Engineer: The target is a bacterial YdhG-like domain-containing protein: MEERKQIFYQIKSLMKKYEPSLVARSDFDSRYELWSEKEIEIDGRKRKEFYFAGLIIQSNYVGFYFMPIYTDASLKDIFESELLSTLKGKSCFHIKKLDKKLLTQIKKSLEIGFKLYKKRGWV

The starting binder is a nanobody, numbered sequentially along its chain: QVQLQESGGGLVQPGGSLRLSCAASGGTSNRGFLSWVRQAPGEGREWVSSISIAEGLTFYADSVKGRFTIARDNVKNTLYLLMDSLKSDDTAVYYCAKSTPLKGGGSRQHWGQGTQVTVSS

Folding the sequences together gives this model.
């Protein structure tokens, strides 16, 4: 539990800099989620909001949910192996241990995803 | 059938510069990423830099930021890596890679054969 709380707050500290461009719709001790509230169109559908990333403390890991990789699966091919090895399914990284190397890779993934969102007009 | 062929590697002294080229052919997708990845002897692959194909956005590993520049010539369909201020730690085989999303999910990667860069005094 205390290790997962440390993991959660370390990653949250990286995510905070994207406010207020992205909006924290959940901001609790165990859950932190960032959304764009810009009206956009994706695949012919209008949206008033679009998920970017989130953190949820789970029973055995911290879930780092990262929508950019779901919207473009080729993005995973430019991620480094330590982060990619934690990927479960399409867009959730299961973080059980967090060292400096993995934290740096998460920081980079957020930067990449945010720049792509901005260029595509999603934020 | 994407084909990638790197060139421009060689021996250079510390502080020197090189330009790597990657000629691309055969691809139809204009989505995904073009990347440079390097592998030093006895080490795993290290991502160096990428450019997003549709957006033209560039990304760099911290180890090369400010020294390397990725660029693309869309007319020649050629990817470049301009390397300045080279250090001995930059010695590696440099690979060009193309990653494109597949319909229905997933991605497809293509790799070149690599070009050797050696930084030695």
């Amino acid at each position: 539990m205390e290790e997962r709380k440390q993991i959660f707050y370390q990653i949250k500290s990286l995510m905070k800099k994207y406010e207020p461009s992205l909006v924290a719709r959940s901001d609790f001790d165990s859950r932190y989620e960032l959304w764009s509230e810009k009206e956009i169109e994706i695949d012919g559908r209008k949206r008033k909001e679009f998920y970017f990333a989130g953190l949820i403390i789970q029973s055995n890991y911290v879930g780092f949910y990262f929508m950019p990789i779901y919207t473009d699966a080729s993005l995973k091919d430019i991620f480094e192996s330590e982060l990619l090895s934690t990927l479960k399914g399409k867009s959730c990284f299961h973080i059980k241990k967090l060292d400096k190397k993995l934290l740096t890779q998460i920081k980079k993934s957020l930067e990449i995803g945010f720049k792509l969102y901005k260029k595509r007009g999603w934020v | 059938q994407v084909q990638l062929q790197e060139s421009g590697g060689g021996l250079v002294q510390p502080g020197g510069s090189l330009r790597l080229s990657c000629a691309a052919s055969g691809g139809t997708s204009n989505r995904g990423f073009l990347s440079w990845v390097r592998q030093a002897p006895g080490e795993g692959r290290e991502w160096v830099s990428s450019i997003s194909i549709a957006e033209g956005l560039t990304f760099y590993a911290d180890s090369v930021k400010g020294r390397f520049t990725i660029a693309r010539d869309n007319v020649k369909n050629t990817l470049y890596l301009l390397m300045d201020s080279l250090k001995s730690d930059d010695t590696a085989v440099y690979y060009c890679a193309k990653s494109t999303p597949l319909k229905g999910g997933g991605s497809r990667q293509h790799w070149g054969q690599g070009t050797q860069v050696t930084v030695s005094s």

Analyst: Every structure and binding outcome here is a prediction, and none is measured.

Engineer: In the first trial, would changing the binder's serine 107 to histidine hurt how it sticks to the target?

Analyst: No, it is predicted to help, and it enters the working design. In CDR3, serine rests against the target's Ser74 and hydrogen-bonds to Asp77. Histidine keeps both contacts and reaches Ala73 and Lys76, while the binder's Gln109 gains a hydrogen bond to Asp77. The broader contact may explain the gain.

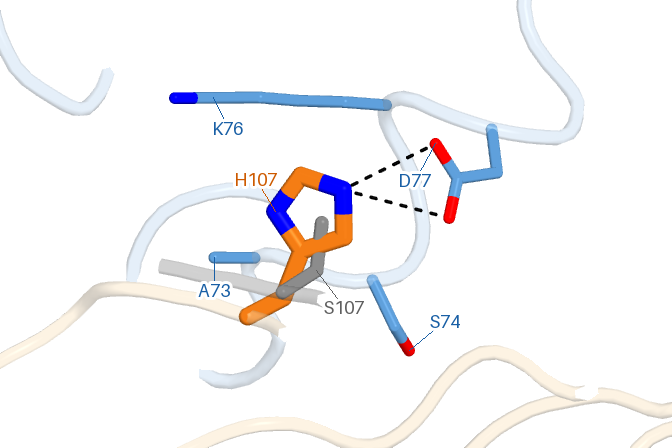
Serine 107 (gray) to histidine (orange), with the target's Ala73, Ser74, Lys76 and Asp77 in blue. Dashes in these pictures mark polar contacts in a single prediction; the discussion ignores those that don't recur across predictions.

Engineer: Is the glycine 32 to arginine variant a poorer binder than the working design?

Analyst: Yes, it is predicted to be far poorer. This CDR1 glycine only grazes the target's Asp72 and Ser74, yet with arginine no reliable binding arrangement emerges. There may be no room for a long side chain.

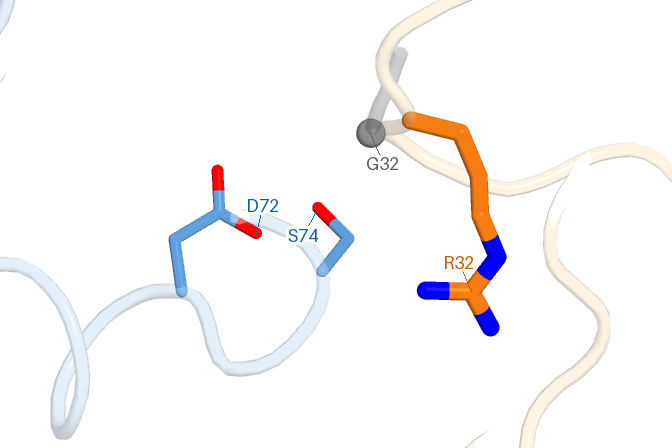
Glycine 32 to arginine, with the target's Asp72 and Ser74.

Engineer: I'd welcome your opinion on whether histidine 107 to threonine pushes affinity up or down.

Analyst: Sharply down, in the prediction. Histidine spans the target's Ala73, Ser74, Lys76 and Asp77, whereas the threonine variant cannot be placed with confidence. Threonine can hydrogen-bond, but its branched shape may fit poorly against this helix.

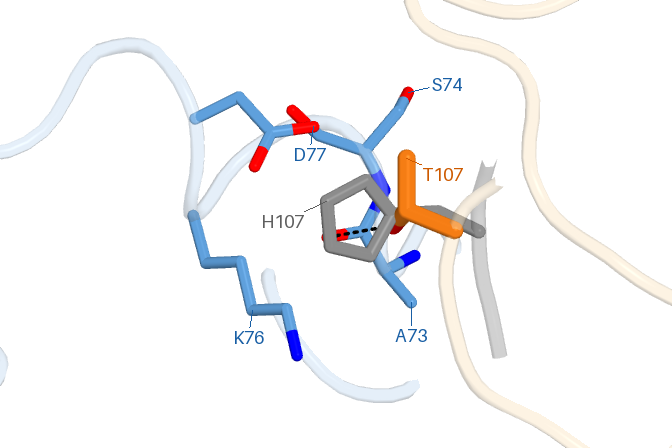
Histidine 107 to threonine, with the target's Ala73, Ser74, Lys76 and Asp77.

Engineer: Tell me if serine 99 to asparagine compromises binding.

Analyst: Yes, predicted binding is severely compromised. This CDR3 serine hydrogen-bonds to the target's Asp77, and asparagine leaves the whole complex uncertain. That bond probably needs the short reach of a hydroxyl.

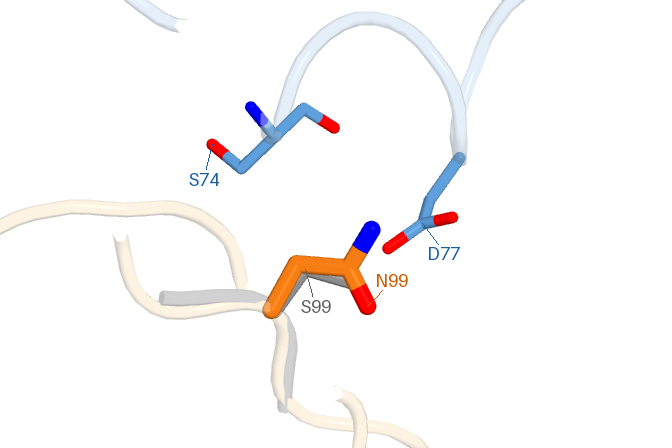
Serine 99 to asparagine, overlaid on the earlier design's pose, with the target's Ser74 and Asp77.

Engineer: Would phenylalanine 33 to serine hurt the binder's grip?

Analyst: Yes, it's predicted to hurt badly. The CDR1 ring lies against the target's Ser74, Leu75 and Ile78, and without it there is no convincing fit. A small polar residue presumably cannot cover that largely hydrophobic patch.

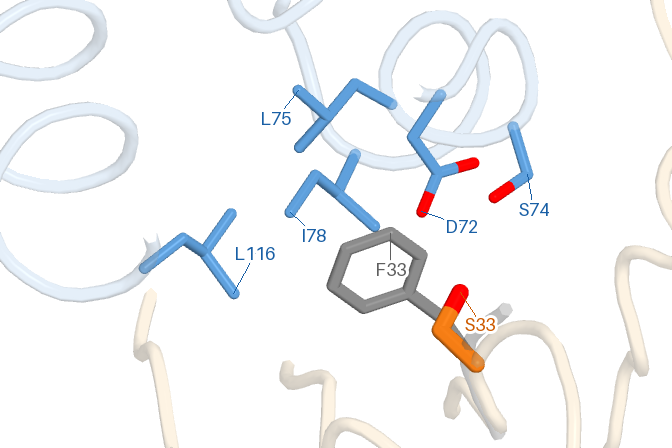
Phenylalanine 33 to serine, overlaid on the earlier design's pose, with target residues including Ser74, Leu75 and Ile78.

Engineer: Does phenylalanine 59 to tyrosine make a poorer binder?

Analyst: Yes, a poorer one, as modelled. This CDR2 phenylalanine touches the target's Ile112, and tyrosine touches Ile78 as well. Placing a hydroxyl among hydrophobic side chains may cost more than the added contact returns.

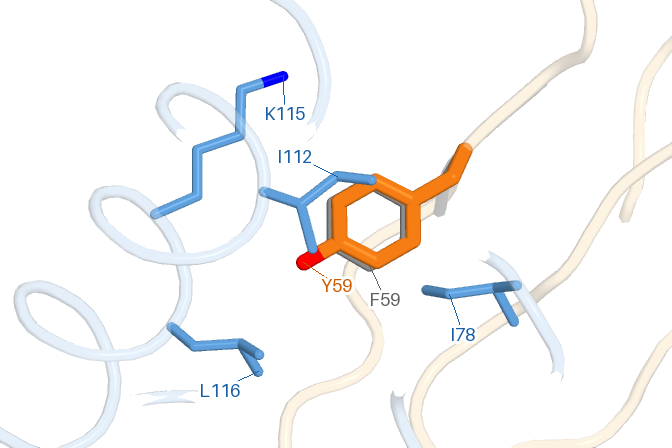
Phenylalanine 59 to tyrosine, with the target's Ile78, Ile112, Lys115 and Leu116.

Engineer: Does glycine 105 to asparagine push affinity up or down?

Analyst: Predicted affinity goes up, and the substitution is kept. Glycine makes no consistent contact here in CDR3. Asparagine hydrogen-bonds to the backbone of the target's Tyr70 and rests against Tyr70 and Lys90, plausibly giving the loop another foothold.

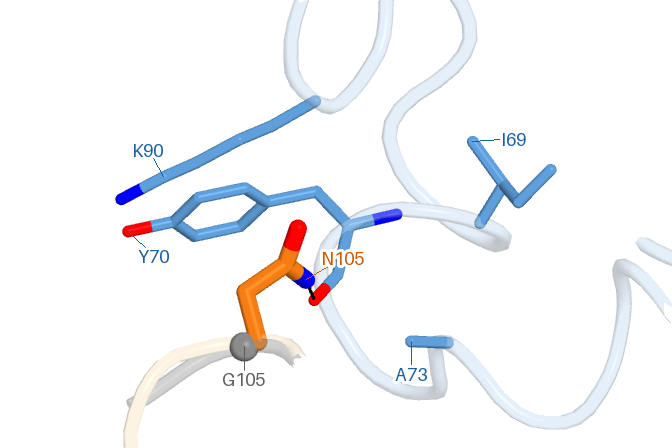
Glycine 105 to asparagine, with the target's Ile69, Tyr70, Ala73 and Lys90.

Engineer: Tell me if glycine 106 to arginine compromises binding.

Analyst: It doesn't; it strengthens predicted binding and joins the working design. Both residues merely brush the target's Ala73, so the contacts don't explain it. Replacing a flexible glycine might steady CDR3.

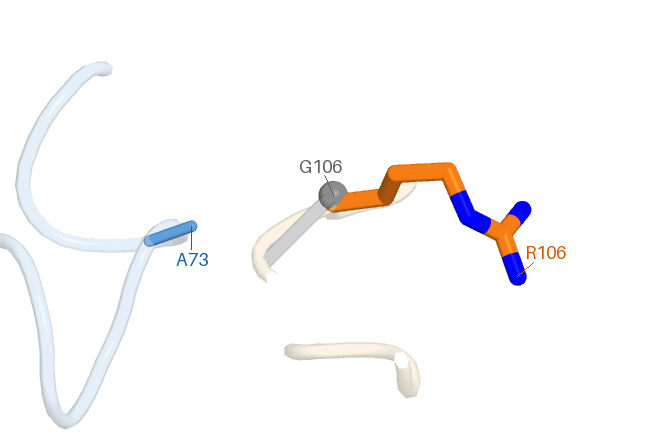
Glycine 106 to arginine, with the target's Ala73.

Engineer: Would asparagine 105 to phenylalanine hurt binding?

Analyst: No, no real effect is expected, so asparagine stays. In the current working design, asparagine contacts only the target's Lys90. The ring reaches Tyr70 too, which suggests that nonpolar packing can stand in for the amide.

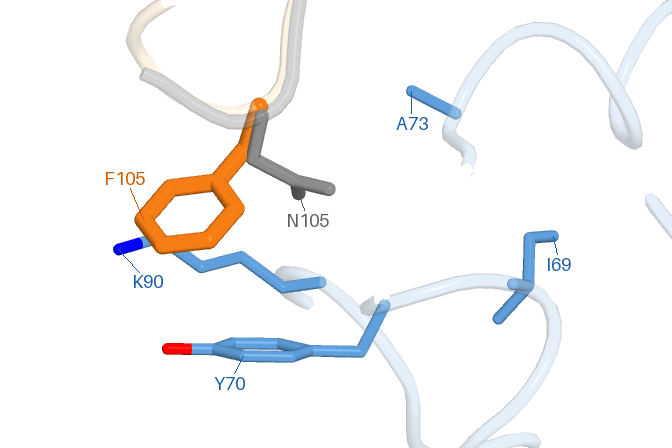
Asparagine 105 to phenylalanine, with the target's Ile69, Tyr70, Ala73 and Lys90.

Engineer: Is the arginine 106 to lysine variant a poorer binder?

Analyst: No, it is computed to be about equivalent, and arginine remains. Each is long and positively charged, and each only skims the target's Ala73, so arginine's particular tip seems unnecessary.

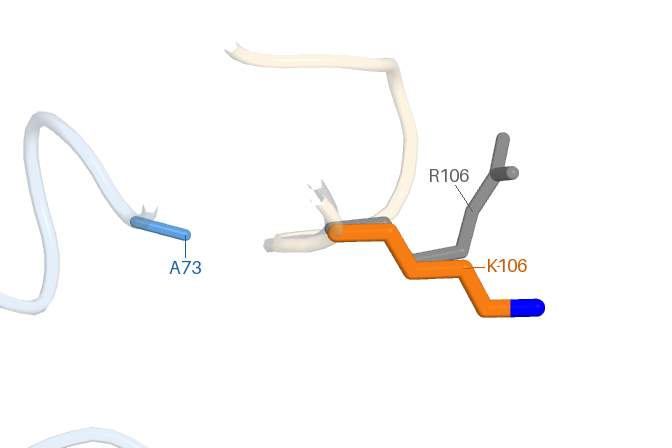
Arginine 106 to lysine, with the target's Ala73.

Engineer: Which way does taking asparagine 105 to glycine move affinity?

Analyst: Down, by prediction. The contact with the target's Lys90 disappears, leaving only faint ones with Ala73 and Lys76. A side chain here apparently still matters with the binder's Arg106 in place.

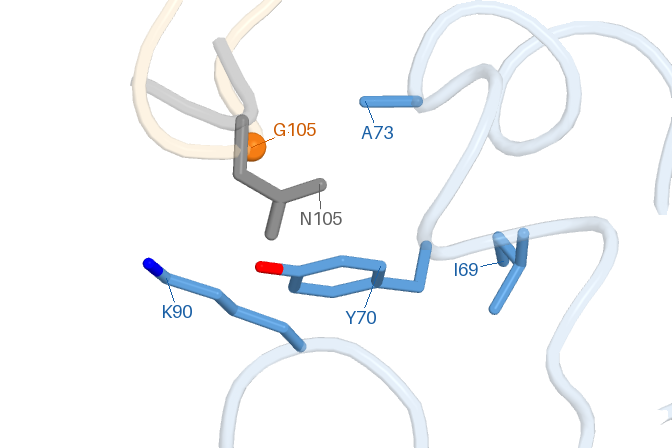
Asparagine 105 to glycine, with the target's Ile69, Tyr70, Ala73 and Lys90.

Engineer: Tell me if histidine 107 to tyrosine compromises binding.

Analyst: Yes, modelled binding suffers greatly. Tyrosine retains histidine's contacts with the target's Ala73, Ser74 and Lys76, and presses against Asp77 while still hydrogen-bonding to it. Those contacts don't account for the loss, though the larger ring might strain the loop.

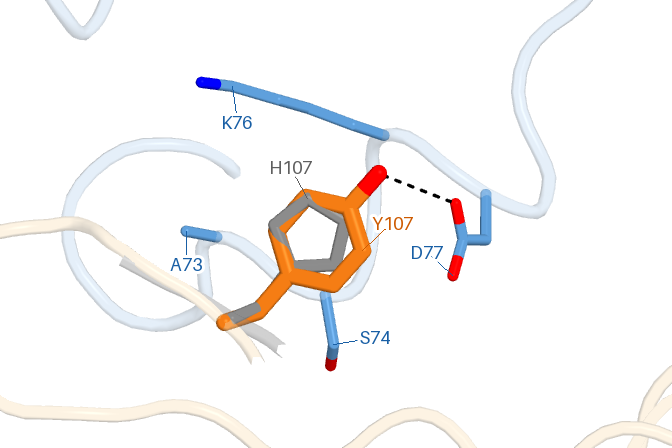
Histidine 107 to tyrosine, with the target's Ala73, Ser74, Lys76 and Asp77.

Engineer: Would asparagine 105 to glutamate hurt how the binder sticks?

Analyst: Yes, it's predicted to hurt. Where asparagine simply leans on the target's Lys90, glutamate adds a salt bridge to it, plus packing and a hydrogen bond with Tyr70. That looks favorable, so the cause is unclear. Stripping water from the charge may outweigh the new bonds.

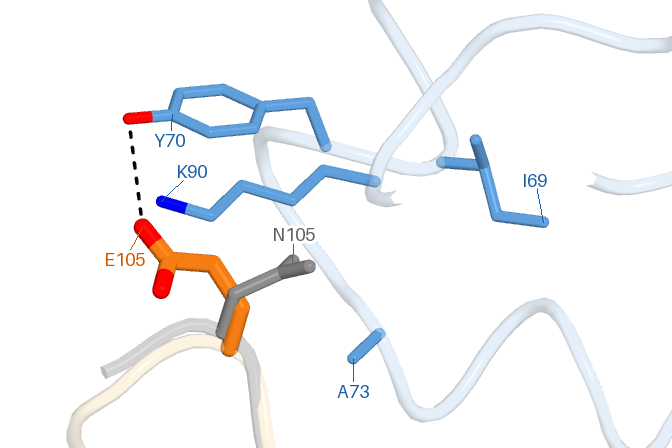
Asparagine 105 to glutamate, with the target's Ile69, Tyr70, Ala73 and Lys90.

Engineer: Is the glycine 32 to asparagine variant poorer than the working design?

Analyst: Yes, much poorer in the prediction. Glycine's light touch on the target's Asp72 and Ser74 gives way to a complex with no dependable orientation. Even a modest, neutral side chain seems too much.

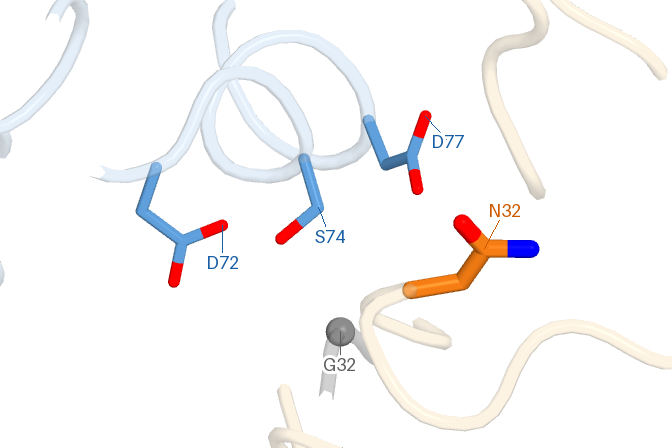
Glycine 32 to asparagine, with the target's Asp72 and Ser74.

Engineer: What's your view of histidine 107 to serine: affinity up or down?

Analyst: Up, as computed, so serine returns to the working design. It gives up the target's Ala73 and Lys76 but holds Ser74 and the hydrogen bond to Asp77. Elsewhere, the binder's Ser50 and Phe59 gain contacts with the target's Ile78 and Leu116, respectively, while some others go, including the hydrogen bond from the binder's Gln109. Histidine does better when binder positions 105 and 106 are glycines, so the larger neighbors may have changed which residue fits.

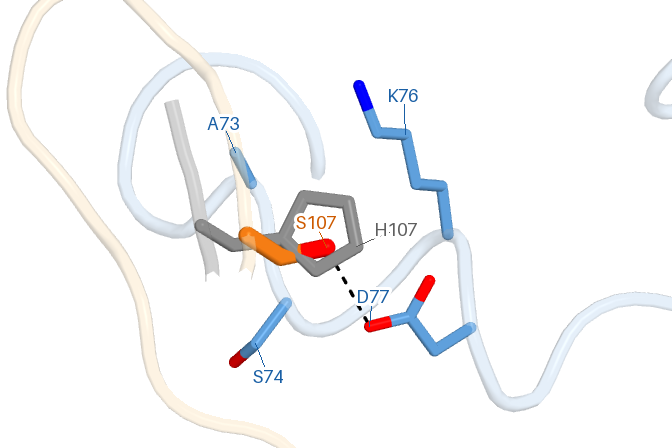
Histidine 107 to serine, with the target's Ala73, Ser74, Lys76 and Asp77.

Engineer: Tell me if glycine 32 to histidine compromises binding.

Analyst: Yes, a large loss is predicted. Glycine sits just beside the target's Asp72 and Ser74, and histidine, like arginine and asparagine, yields no trustworthy complex. Either tight space or a backbone shape that needs glycine would fit all three results.

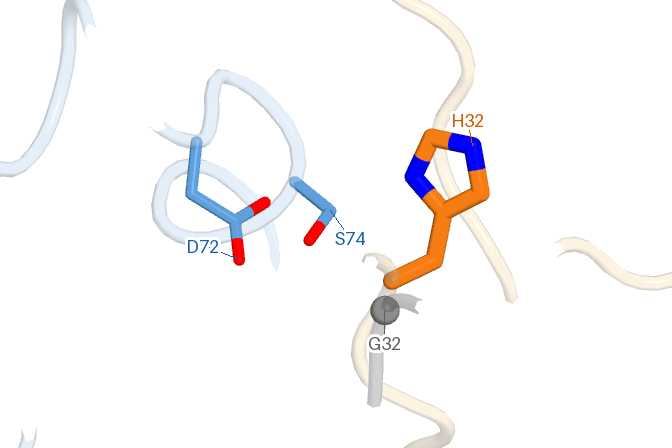
Glycine 32 to histidine, with the target's Asp72 and Ser74.

Engineer: Would glutamine 109 to valine hurt binding?

Analyst: No, predicted binding hardly changes, and glutamine stays. Both lie against the target's Asp77, so this CDR3 position seems not to need an amide.

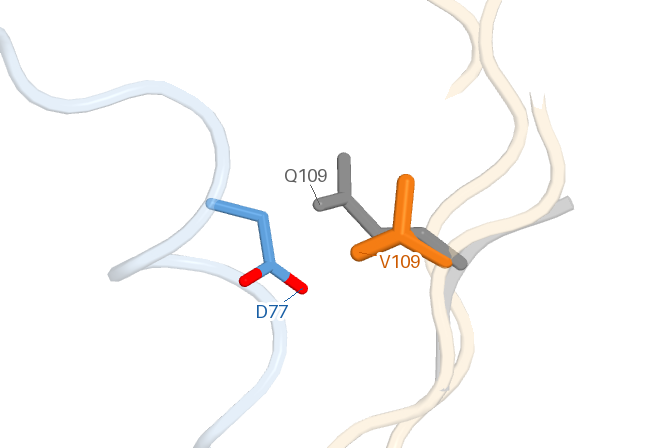
Glutamine 109 to valine, with the target's Asp77.

Engineer: Which design comes out best overall?

Analyst: The one carrying glycine 105 to asparagine and glycine 106 to arginine. It has a confidently modelled interface and is predicted to bind far better than the start: QVQLQESGGGLVQPGGSLRLSCAASGGTSNRGFLSWVRQAPGEGREWVSSISIAEGLTFYADSVKGRFTIARDNVKNTLYLLMDSLKSDDTAVYYCAKSTPLKGNRSRQHWGQGTQVTVSS

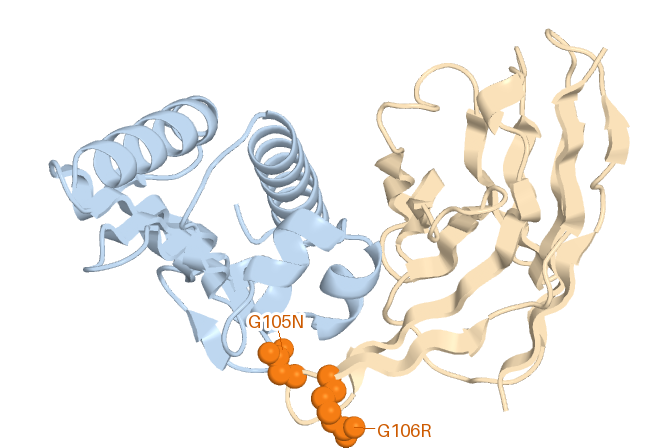
The whole final complex, with the target pale blue, the binder pale orange and the side chains that differ from the start as orange spheres.

Engineer: What does this target want from a binder?

Analyst: The predictions favor hydrophobic cover for its helices. The binder's Phe33 covers the target's Leu75, Ile78 and Leu116, and the binder's Phe59 meets Ile112, Lys115 and Leu116. The binder's Glu55 and Asp62 add salt bridges to the target's Arg120 and Lys108, though no trial tests them.

They also favor small hydrogen-bond donors for the target's Asp77: serine at binder position 99 and, in the final loop, at 107. Position 32 does best as glycine, 105 as asparagine or phenylalanine against the target's Lys90, and 106 as arginine or lysine. Position 109 accepts glutamine or valine.

In the binder, they argue against a side chain at 32, serine at 33, tyrosine at 59, asparagine at 99, glycine or glutamate at 105, and threonine or tyrosine at 107. Extra contacts alone do not ensure better predicted binding, and the best residue at a position can change with its neighbors.